# Reading the interface between an antibody Fv and a DUF5753 protein

A glutamine sits in a loop just beyond the end of a helix, and both chains of the starting antibody fragment gather around it. It belongs to our target, a DUF5753 domain-containing protein from Nocardiopsaceae.

Target sequence: MELHDPRVTYLRDLQRALADRQLGSKLAQTMHRGELTPTLCCDPYLGQAAVRVEDDQFTFLGVTTARVRVSVTRPEECVNELIRQRAGRTIST

Starting Fv: VH: EVQLQQSGPVLVKPGASVKISCKASGYDFENYFMHWVRQSNGKSLEWIGRIFPVVGMTSYKHNFKDKASLTVDKSSSTAYMELHSLTSEDSAVYYCARRSFDYWGQGTTLTVSS VL: QAVVTQESALTTSPGETVTLTCRSSTGILSGEQSFNWVQEKPDHLFTGLIAGNSILIPGVPARFSGSLIGDKAALTITGAQTEDEAIYFCALFSDGLNVFGGGTKLTVL

Backbone model:
Amino acid sequence: MELHDPRVTYLRDLQRALADRQLGSKLAQTMHRGELTPTLCCDPYLGQAAVRVEDDQFTFLGVTTARVRVSVTRPEECVNELIRQRAGRTIST
Amino acid sequence: EVQLQQSGPVLVKPGASVKISCKASGYDFENYFMHWVRQSNGKSLEWIGRIFPVVGMTSYKHNFKDKASLTVDKSSSTAYMELHSLTSEDSAVYYCARRSFDYWGQGTTLTVSS
Amino acid sequence: QAVVTQESALTTSPGETVTLTCRSSTGILSGEQSFNWVQEKPDHLFTGLIAGNSILIPGVPARFSGSLIGDKAALTITGAQTEDEAIYFCALFSDGLNVFGGGTKLTVL
Repeated sequence: MELHDPRVTYLRDLQRALADRQLGSKLAQTMHRGELTPTLCCDPYLGQAAVRVEDDQFTFLGVTTARVRVSVTRPEECVNELIRQRAGRTIST
Repeated sequence: EVQLQQSGPVLVKPGASVKISCKASGYDFENYFMHWVRQSNGKSLEWIGRIFPVVGMTSYKHNFKDKASLTVDKSSSTAYMELHSLTSEDSAVYYCARRSFDYWGQGTTLTVSS
Repeated sequence: QAVVTQESALTTSPGETVTLTCRSSTGILSGEQSFNWVQEKPDHLFTGLIAGNSILIPGVPARFSGSLIGDKAALTITGAQTEDEAIYFCALFSDGLNVFGGGTKLTVL
């Protein structure tokens, strides 16, 4: 990973916020739209959500919504939304 | 102000079960793991397990899987740990701790004695 | 099964910088693993210091910091104070499980 890729910096901020709540994650490079893209692969308890950064937003596919976006300046809010998607999936089934 | 208030000390005989409570206040109880940890003879800490209150999902250290049962009552913001088939080796101080171990209960002393 | 190892005891002086370490038997740390740091003061008073390797818990003095150095987690106290005399535990979080180290007794003389 490149030291100066701001997407990696933001995803590591999210990874730290997840770990503060005892939720695991792995930062990896995944193929997305033909390009290897930094991706945070989240804890199984979060449905192994894959989070990327697009236009200074954390983005991931929601269980009950099509796509979720949270500002990269709000990693704690992104964790709240990842949890909410898991709880919403449990409630809405 | 975050507080975790545990139930009082317990003295029981071998073979008994006990249920220890941990009442939480000052934060959003449902959205953070609650952990249970024990300290025997004032020595190292053993992690027992955790519960995610919003969905009731649990994880246990392997050796506690048949020893401990974690539950919550979300309406009272209270976590519970039930300990089964107690032996003298289970005598310890038991703690609840939230999140990444940032706040801890005061401890519950369990004595298992003939 | 990971074993988490800490120094059993360290001695420092007021104003000095001291680093406590925490090592997992399973080898080099990845972004999938995290260490939390906890302080135990007399009479079983436990409080958190550091979460997720490096996040300072609100209300903890800024002299405390956490980092990863090589294959170890580190807790650094920059300008130790006499009230920092305590036992310090690290906990490794990996794969949904936690493992505590044996604790480091820090003496400040």

Nothing here is measured: every structure and outcome is a computed prediction. The prefixes H: and L: mark the binder's heavy and light chains, and target residues carry no prefix. Numbering is sequential along each chain and follows no antibody scheme.

The glutamine is Gln22. At the start, H:Phe33, H:His35 and L:Phe93 rest against it, L:Asn98 hydrogen-bonds to it, and H:Arg50 holds its backbone. The preceding helix displays mixed charges at Arg16, Asp20 and Arg21. The starting design is our first running best.

## H:serine 59 to isoleucine, H:arginine 99 to histidine, L:glycine 31 to leucine

We examine this mutant's predicted binding, and the result is a large loss relative to the running best. Beforehand, H:Ser59 hydrogen-bonds to Tyr45, H:Arg99 in CDR-H3 forms a salt bridge with Asp20, and the L:Gly31 backbone bonds to Gln15. Isoleucine has no hydroxyl, histidine is mostly neutral, and leucine adds bulk. The mutant cannot be placed reliably on the target, so the cause stays open.

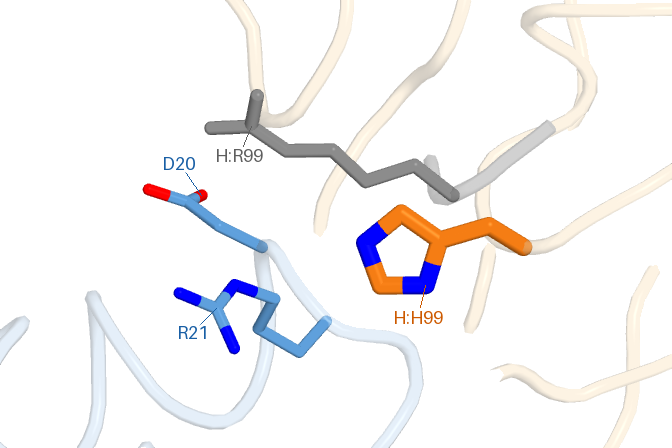
H:arginine 99 to histidine beside Asp20 and Arg21, with the old side chain gray, the new one orange and target residues blue. Here and below, any dashes link polar atoms that lie close in one sampled model; the text goes by what most predictions agree on, which may be fewer bonds.

## H:phenylalanine 52 to isoleucine, L:glutamate 32 to aspartate, L:phenylalanine 93 to tyrosine

This mutant is predicted to bind far less strongly. In the running best, H:Phe52 leans on Ile83, L:Glu32 on Lys26, and L:Phe93 in CDR-L3 on the loop from Gln22 to Gly24. Each replacement looks conservative, yet together they leave no trustworthy complex. Shape and reach may matter as much as chemical class.

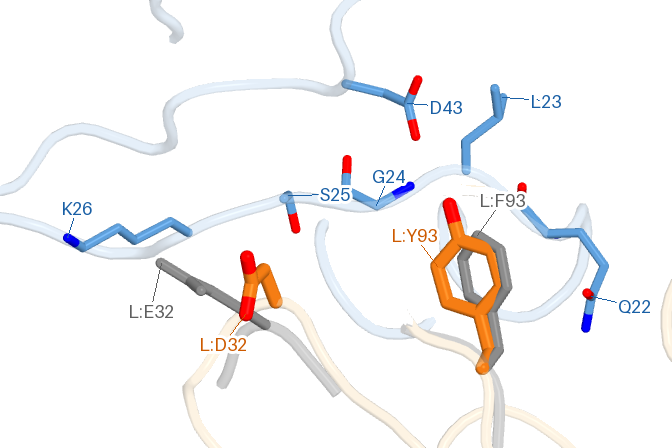
L:phenylalanine 93 to tyrosine and L:glutamate 32 to aspartate, with Gln22 through Lys26 and Asp43.

## L:glutamate 32 to glutamine, L:glycine 52 to aspartate, L:phenylalanine 93 to threonine

Introduced together, these replacements give a computed affinity that is severely compromised. They remove a charge near Lys26, add one where L:Gly52 grazes Arg16, and shrink the side chain covering the Gln22 loop. Losing the ring is a plausible cost, but the new arrangement is too uncertain to confirm it.

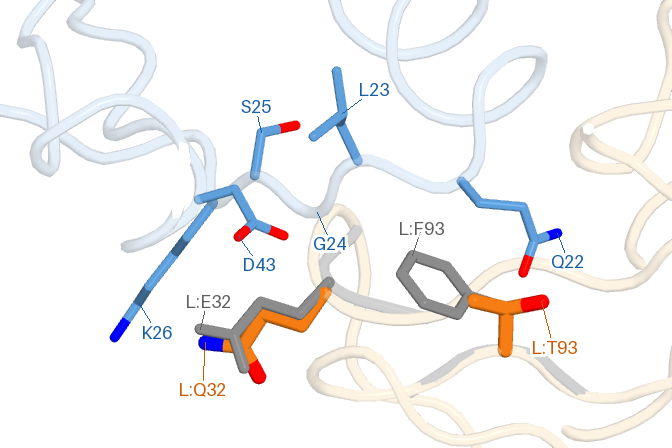
L:phenylalanine 93 to threonine and L:glutamate 32 to glutamine, with Gln22 through Lys26 and Asp43.

## L:serine 30 to aspartate, L:isoleucine 55 to lysine

Put simply, this pair is predicted to make the binder stick more tightly, and both replacements enter the running best. L:Ser30 in CDR-L1 has no lasting partner, whereas aspartate forms a salt bridge with Arg16. In CDR-L2, L:Ile55 lies against Arg16, whereas lysine pairs with Asp20 and Glu76. Elsewhere, the H:Asn31 backbone gains a bond to Arg21, and CDR-H2 engages Tyr45 more fully. Matching the target's charges likely helps, though we cannot divide the credit.

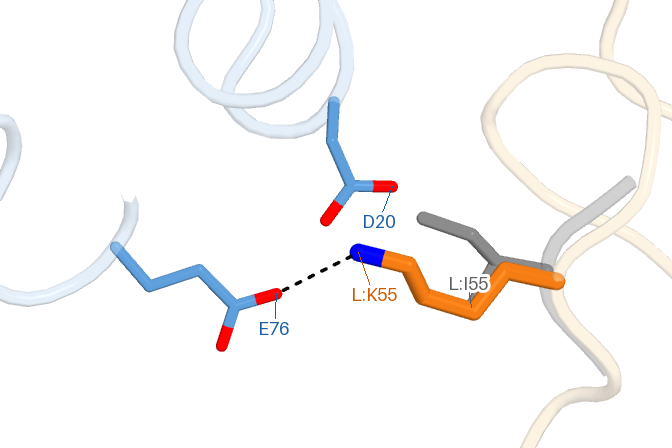
L:isoleucine 55 to lysine, with Asp20 and Glu76.

## H:arginine 50 to serine, L:glutamate 32 to proline

Within the binding region, these replacements strongly disfavor modelled binding. H:Arg50 in CDR-H2 reaches the Gln22 backbone and lies against Tyr45, and serine is probably too short for either job. L:Glu32 only brushes Gln15 and Ser25 through Leu27, but proline could distort CDR-L1. No dependable structure emerges to separate these ideas.

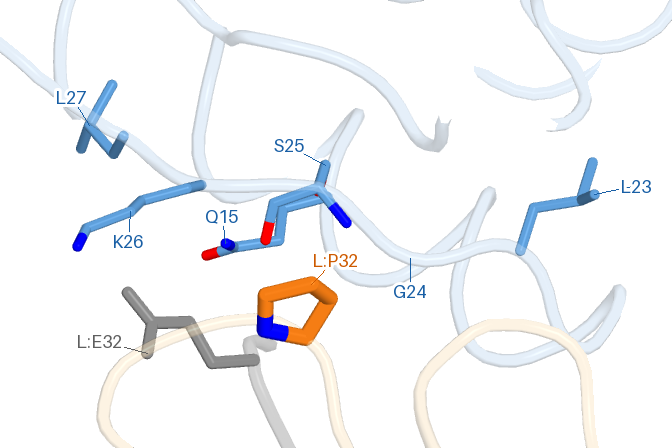
L:glutamate 32 to proline, with Gln15 and Leu23 through Leu27.

## H:arginine 50 to proline, L:asparagine 36 to aspartate, L:phenylalanine 93 to leucine

Predicted binding for this mutant shows a heavy loss against the running best. Proline cannot supply the hydrogen bond from H:Arg50 to Gln22, aspartate puts a charge where L:Asn36 skims that glutamine, and leucine lacks the flat face that L:Phe93 presents to Ala19 and the Gln22 loop. The mutant's position is unresolved, so disruption around Gln22 remains an inference.

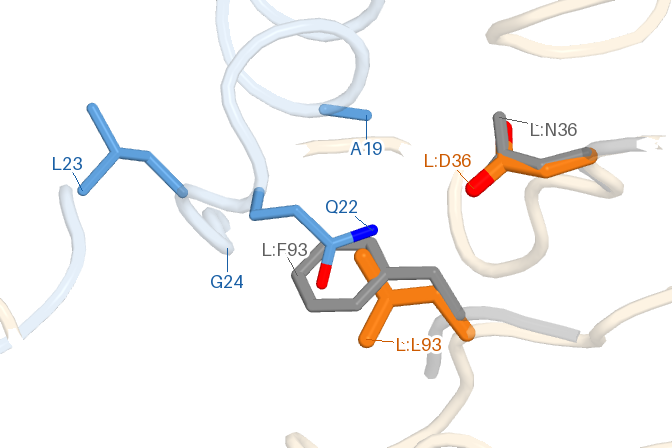
L:phenylalanine 93 to leucine and L:asparagine 36 to aspartate, with Ala19 and Gln22 through Gly24.

## L:glycine 31 to alanine, L:lysine 55 to arginine, L:glycine 96 to asparagine

This mutant is expected to bind much more strongly and becomes the running best. Where L:Gly31 hardly meets the helix, alanine settles against Gln15 and Arg16. L:Arg55 keeps the salt bridge to Asp20, though not the one to Glu76. L:Asn96 gives an idle CDR-L3 position a hydrogen bond to Asp43.

H:Arg50 also trades its Tyr45 contact for further bonding to Gln22, while L:Glu32 meets Gln15 and L:Ser34 meets Ala19. Modest side chains may be filling gaps left by the glycines, but no replacement is tested alone.

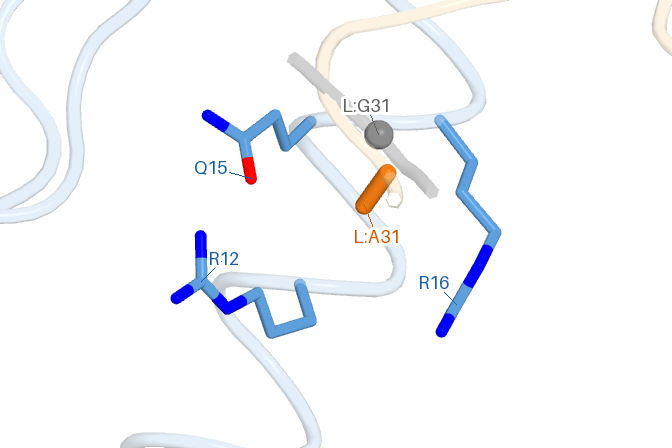
L:glycine 31 to alanine, with Arg12, Gln15 and Arg16.

## H:tyrosine 32 to phenylalanine, L:serine 34 to aspartate

In the binder, this pair gives a sharply reduced predicted affinity. H:Tyr32 in CDR-H1 lies against Arg21, and phenylalanine keeps its ring but drops the hydroxyl. L:Ser34 touches Ala19, whose methyl group offers nothing to a carboxylate. Burying that charge could be costly, although without a credible complex either replacement may be responsible.

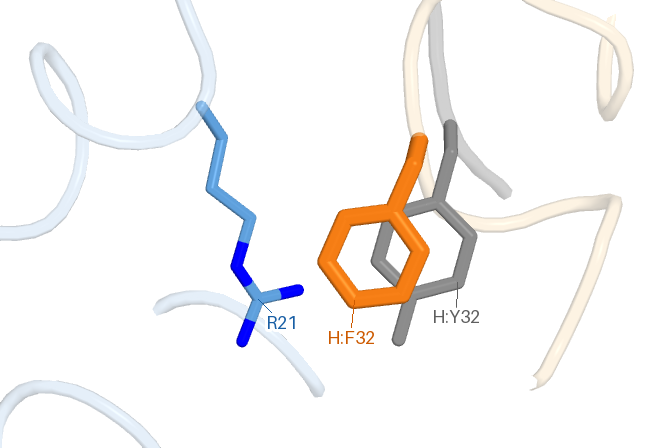
H:tyrosine 32 to phenylalanine, with Arg21.

## H:asparagine 31 to aspartate, L:phenylalanine 93 to glutamine

In plain terms, these replacements make the modelled binder stick far less tightly. H:Asn31 touches Ile83 and bonds to Arg21 through its backbone, which aspartate could in principle still do. Glutamine puts a flexible polar group where L:Phe93 covers Ala19, Gln22 and Leu23. Suspicion again falls on losing the ring, but no reliable placement is available to check.

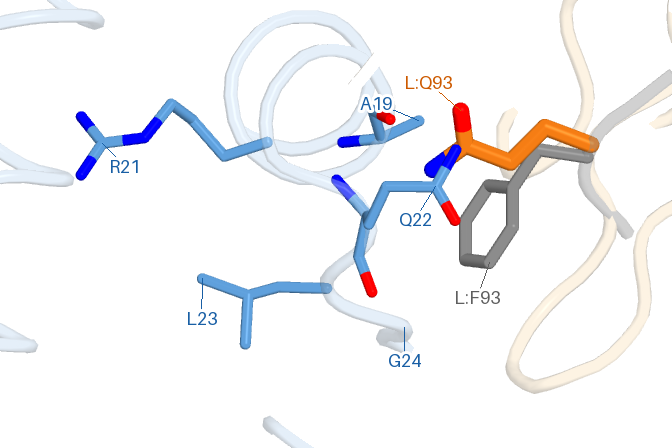
L:phenylalanine 93 to glutamine, with Ala19 and Arg21 through Gly24.

## H:arginine 50 to tryptophan

This single replacement within the binding region strongly disfavors predicted binding. H:Arg50 hydrogen-bonds to both the backbone and the side chain of Gln22. A rigid, bulky indole presumably cannot reproduce that geometry, and the mutant finds no well-defined seat on the target. Here we can assign the loss to one position.

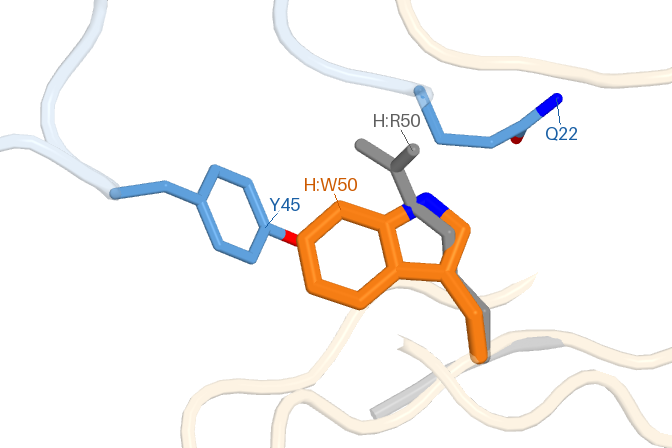
H:arginine 50 to tryptophan, with Gln22 and Tyr45.

## L:alanine 31 to valine

We examine computed binding for the valine mutant and find approximate parity with the running best, so alanine stays. Valine keeps the contacts with Gln15 and Arg16 and extends to Arg12, while L:Ser34 comes away from Ala19. The gain and the loss may simply cancel.

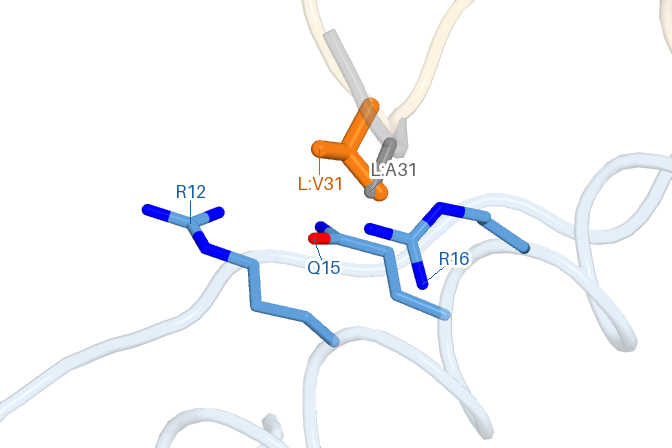
L:alanine 31 to valine, with Arg12, Gln15 and Arg16.

## H:tyrosine 32 to arginine

The arginine mutant is predicted to bind much less strongly. An aromatic ring resting on Arg21 gives way to a positive charge beside it, making repulsion the likely explanation. The hydrogen bonds from H:Asn31 to Arg21 and from H:Arg99 to the Asp20 backbone also disappear. A renewed salt bridge between L:Asp30 and Arg16 does not compensate.

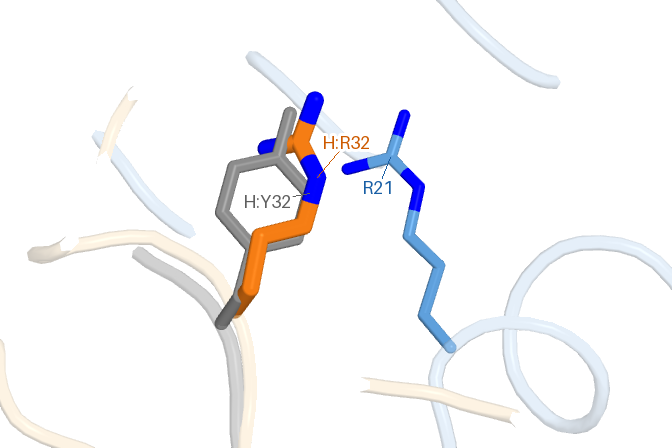
H:tyrosine 32 to arginine, with Arg21.

## H:arginine 50 to serine, H:arginine 99 to tryptophan

Introduced into the binder, this pair leaves the expected affinity badly compromised. Serine gives up the long side chain that bonds to Gln22. Tryptophan brings a large neutral ring where H:Arg99 pairs with Asp20 and presses against Arg21. With no convincing bound structure, we can only note that the result agrees with the other losses at H:Arg50.

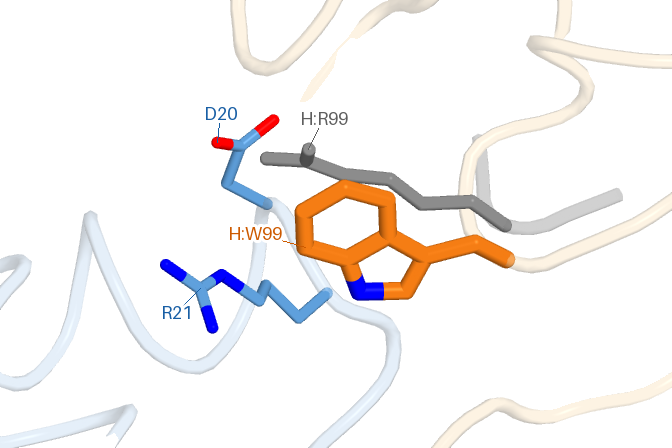
H:arginine 99 to tryptophan, with Asp20 and Arg21.

## H:arginine 99 to aspartate

Put simply, this charge reversal is predicted to make the binder stick more tightly, and it joins the running best. H:Arg99 forms a salt bridge and a hydrogen bond with Asp20, but it also holds a positive charge next to Arg21. Aspartate pairs with Arg21 instead, plausibly turning repulsion into attraction.

L:Asp30 regains Arg16, while H:Phe52 leaves Leu23 and H:Ser100 loses its bond to the Asp20 backbone. Notice that an existing salt bridge does not make a residue optimal, since neighboring charges count too.

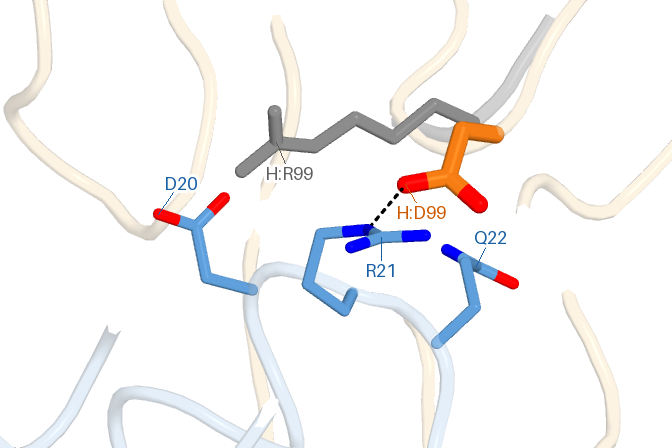
H:arginine 99 to aspartate, with Asp20, Arg21 and Gln22.

## H:asparagine 31 to glutamine, L:serine 34 to tryptophan

Within the binding region, this pair has a roughly neutral influence on predicted binding and is not kept. H:Gln31 retains the backbone bond to Arg21 but loses Ile83. L:Trp34 keeps Ala19 and adds packing and a hydrogen bond at Gln22. L:Glu32 and L:Arg55 gain packing too, but L:Asp30 releases Arg16, and L:Ala31 leaves Arg12 and Gln15. The mutant appears to exchange one set of contacts for another.

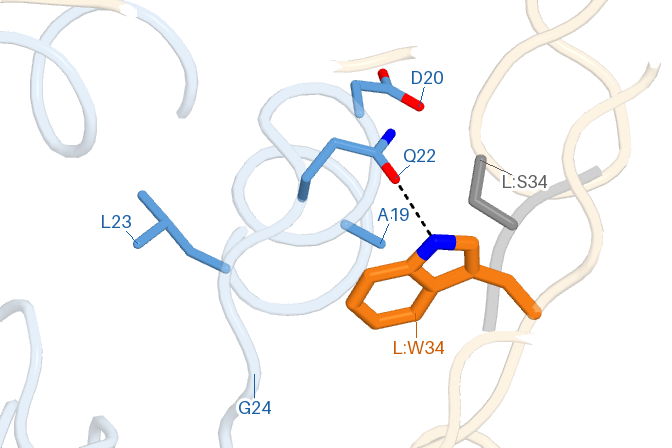
L:serine 34 to tryptophan, with Ala19, Asp20 and Gln22 through Gly24.

## H:phenylalanine 33 to methionine, H:serine 100 to lysine, L:asparagine 96 to tyrosine

For this mutant, computed binding shows a large loss relative to the running best. H:Met33 touches Gln22, Leu23 and Tyr45, as phenylalanine does. L:Tyr96 swaps the Asp43 hydrogen bond for packing against Gly24, Asp43 and Pro44. Where H:Ser100 just reaches Asp20, lysine brings positive charge near Arg21.

Repulsion may again contribute, but other causes are possible: H:Arg50 loses its bond to the Gln22 side chain, H:Met57 leaves Pro44, and L:Asp30 parts from Arg16.

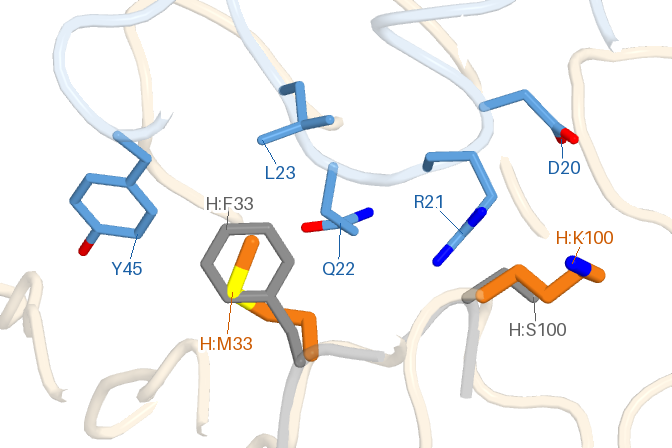
H:phenylalanine 33 to methionine and H:serine 100 to lysine, with Asp20 through Leu23 and Tyr45.

## The final design

The overall best is the mutant that introduces H:arginine 99 to aspartate. It also carries L:Asp30, L:Ala31, L:Arg55 and L:Asn96, and it is predicted to bind far better than the start.

Final Fv: VH: EVQLQQSGPVLVKPGASVKISCKASGYDFENYFMHWVRQSNGKSLEWIGRIFPVVGMTSYKHNFKDKASLTVDKSSSTAYMELHSLTSEDSAVYYCARDSFDYWGQGTTLTVSS VL: QAVVTQESALTTSPGETVTLTCRSSTGILDAEQSFNWVQEKPDHLFTGLIAGNSRLIPGVPARFSGSLIGDKAALTITGAQTEDEAIYFCALFSDNLNVFGGGTKLTVL

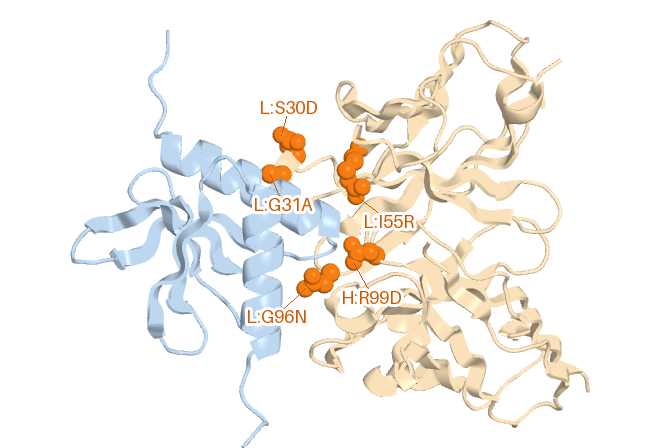
The final complex, with the target pale blue, the binder pale orange and side chains that differ from the start as orange spheres.

## What this target wants from a binder

The predictions favor enclosing Gln22 with the rings of H:Phe33, H:His35 and L:Phe93, and with hydrogen bonds from H:Arg50 and L:Asn98. Every mutant that replaces H:Arg50 or L:Phe93 fares far worse, although only H:Arg50 is tested alone. Nearby, hydrophobic CDR-H2 side chains cover Tyr45, Ile83 and Ala87.

Around Arg21, they favor an aromatic H:Tyr32 and an acidic H:Asp99. On the light chain, they favor complementary charges, with L:Asp30 facing Arg16 and L:Arg55 facing Asp20, along with a small nonpolar residue at L:31 and a hydrogen-bonding one at L:96. These light-chain gains come in groups, so individual contributions are uncertain.

The predictions argue against positive charge beside Arg21 and against disturbing the arginine and phenylalanine that hold the Gln22 loop. Extra bulk in CDR-L1 offers no computed advantage when its new contacts come at the expense of existing ones.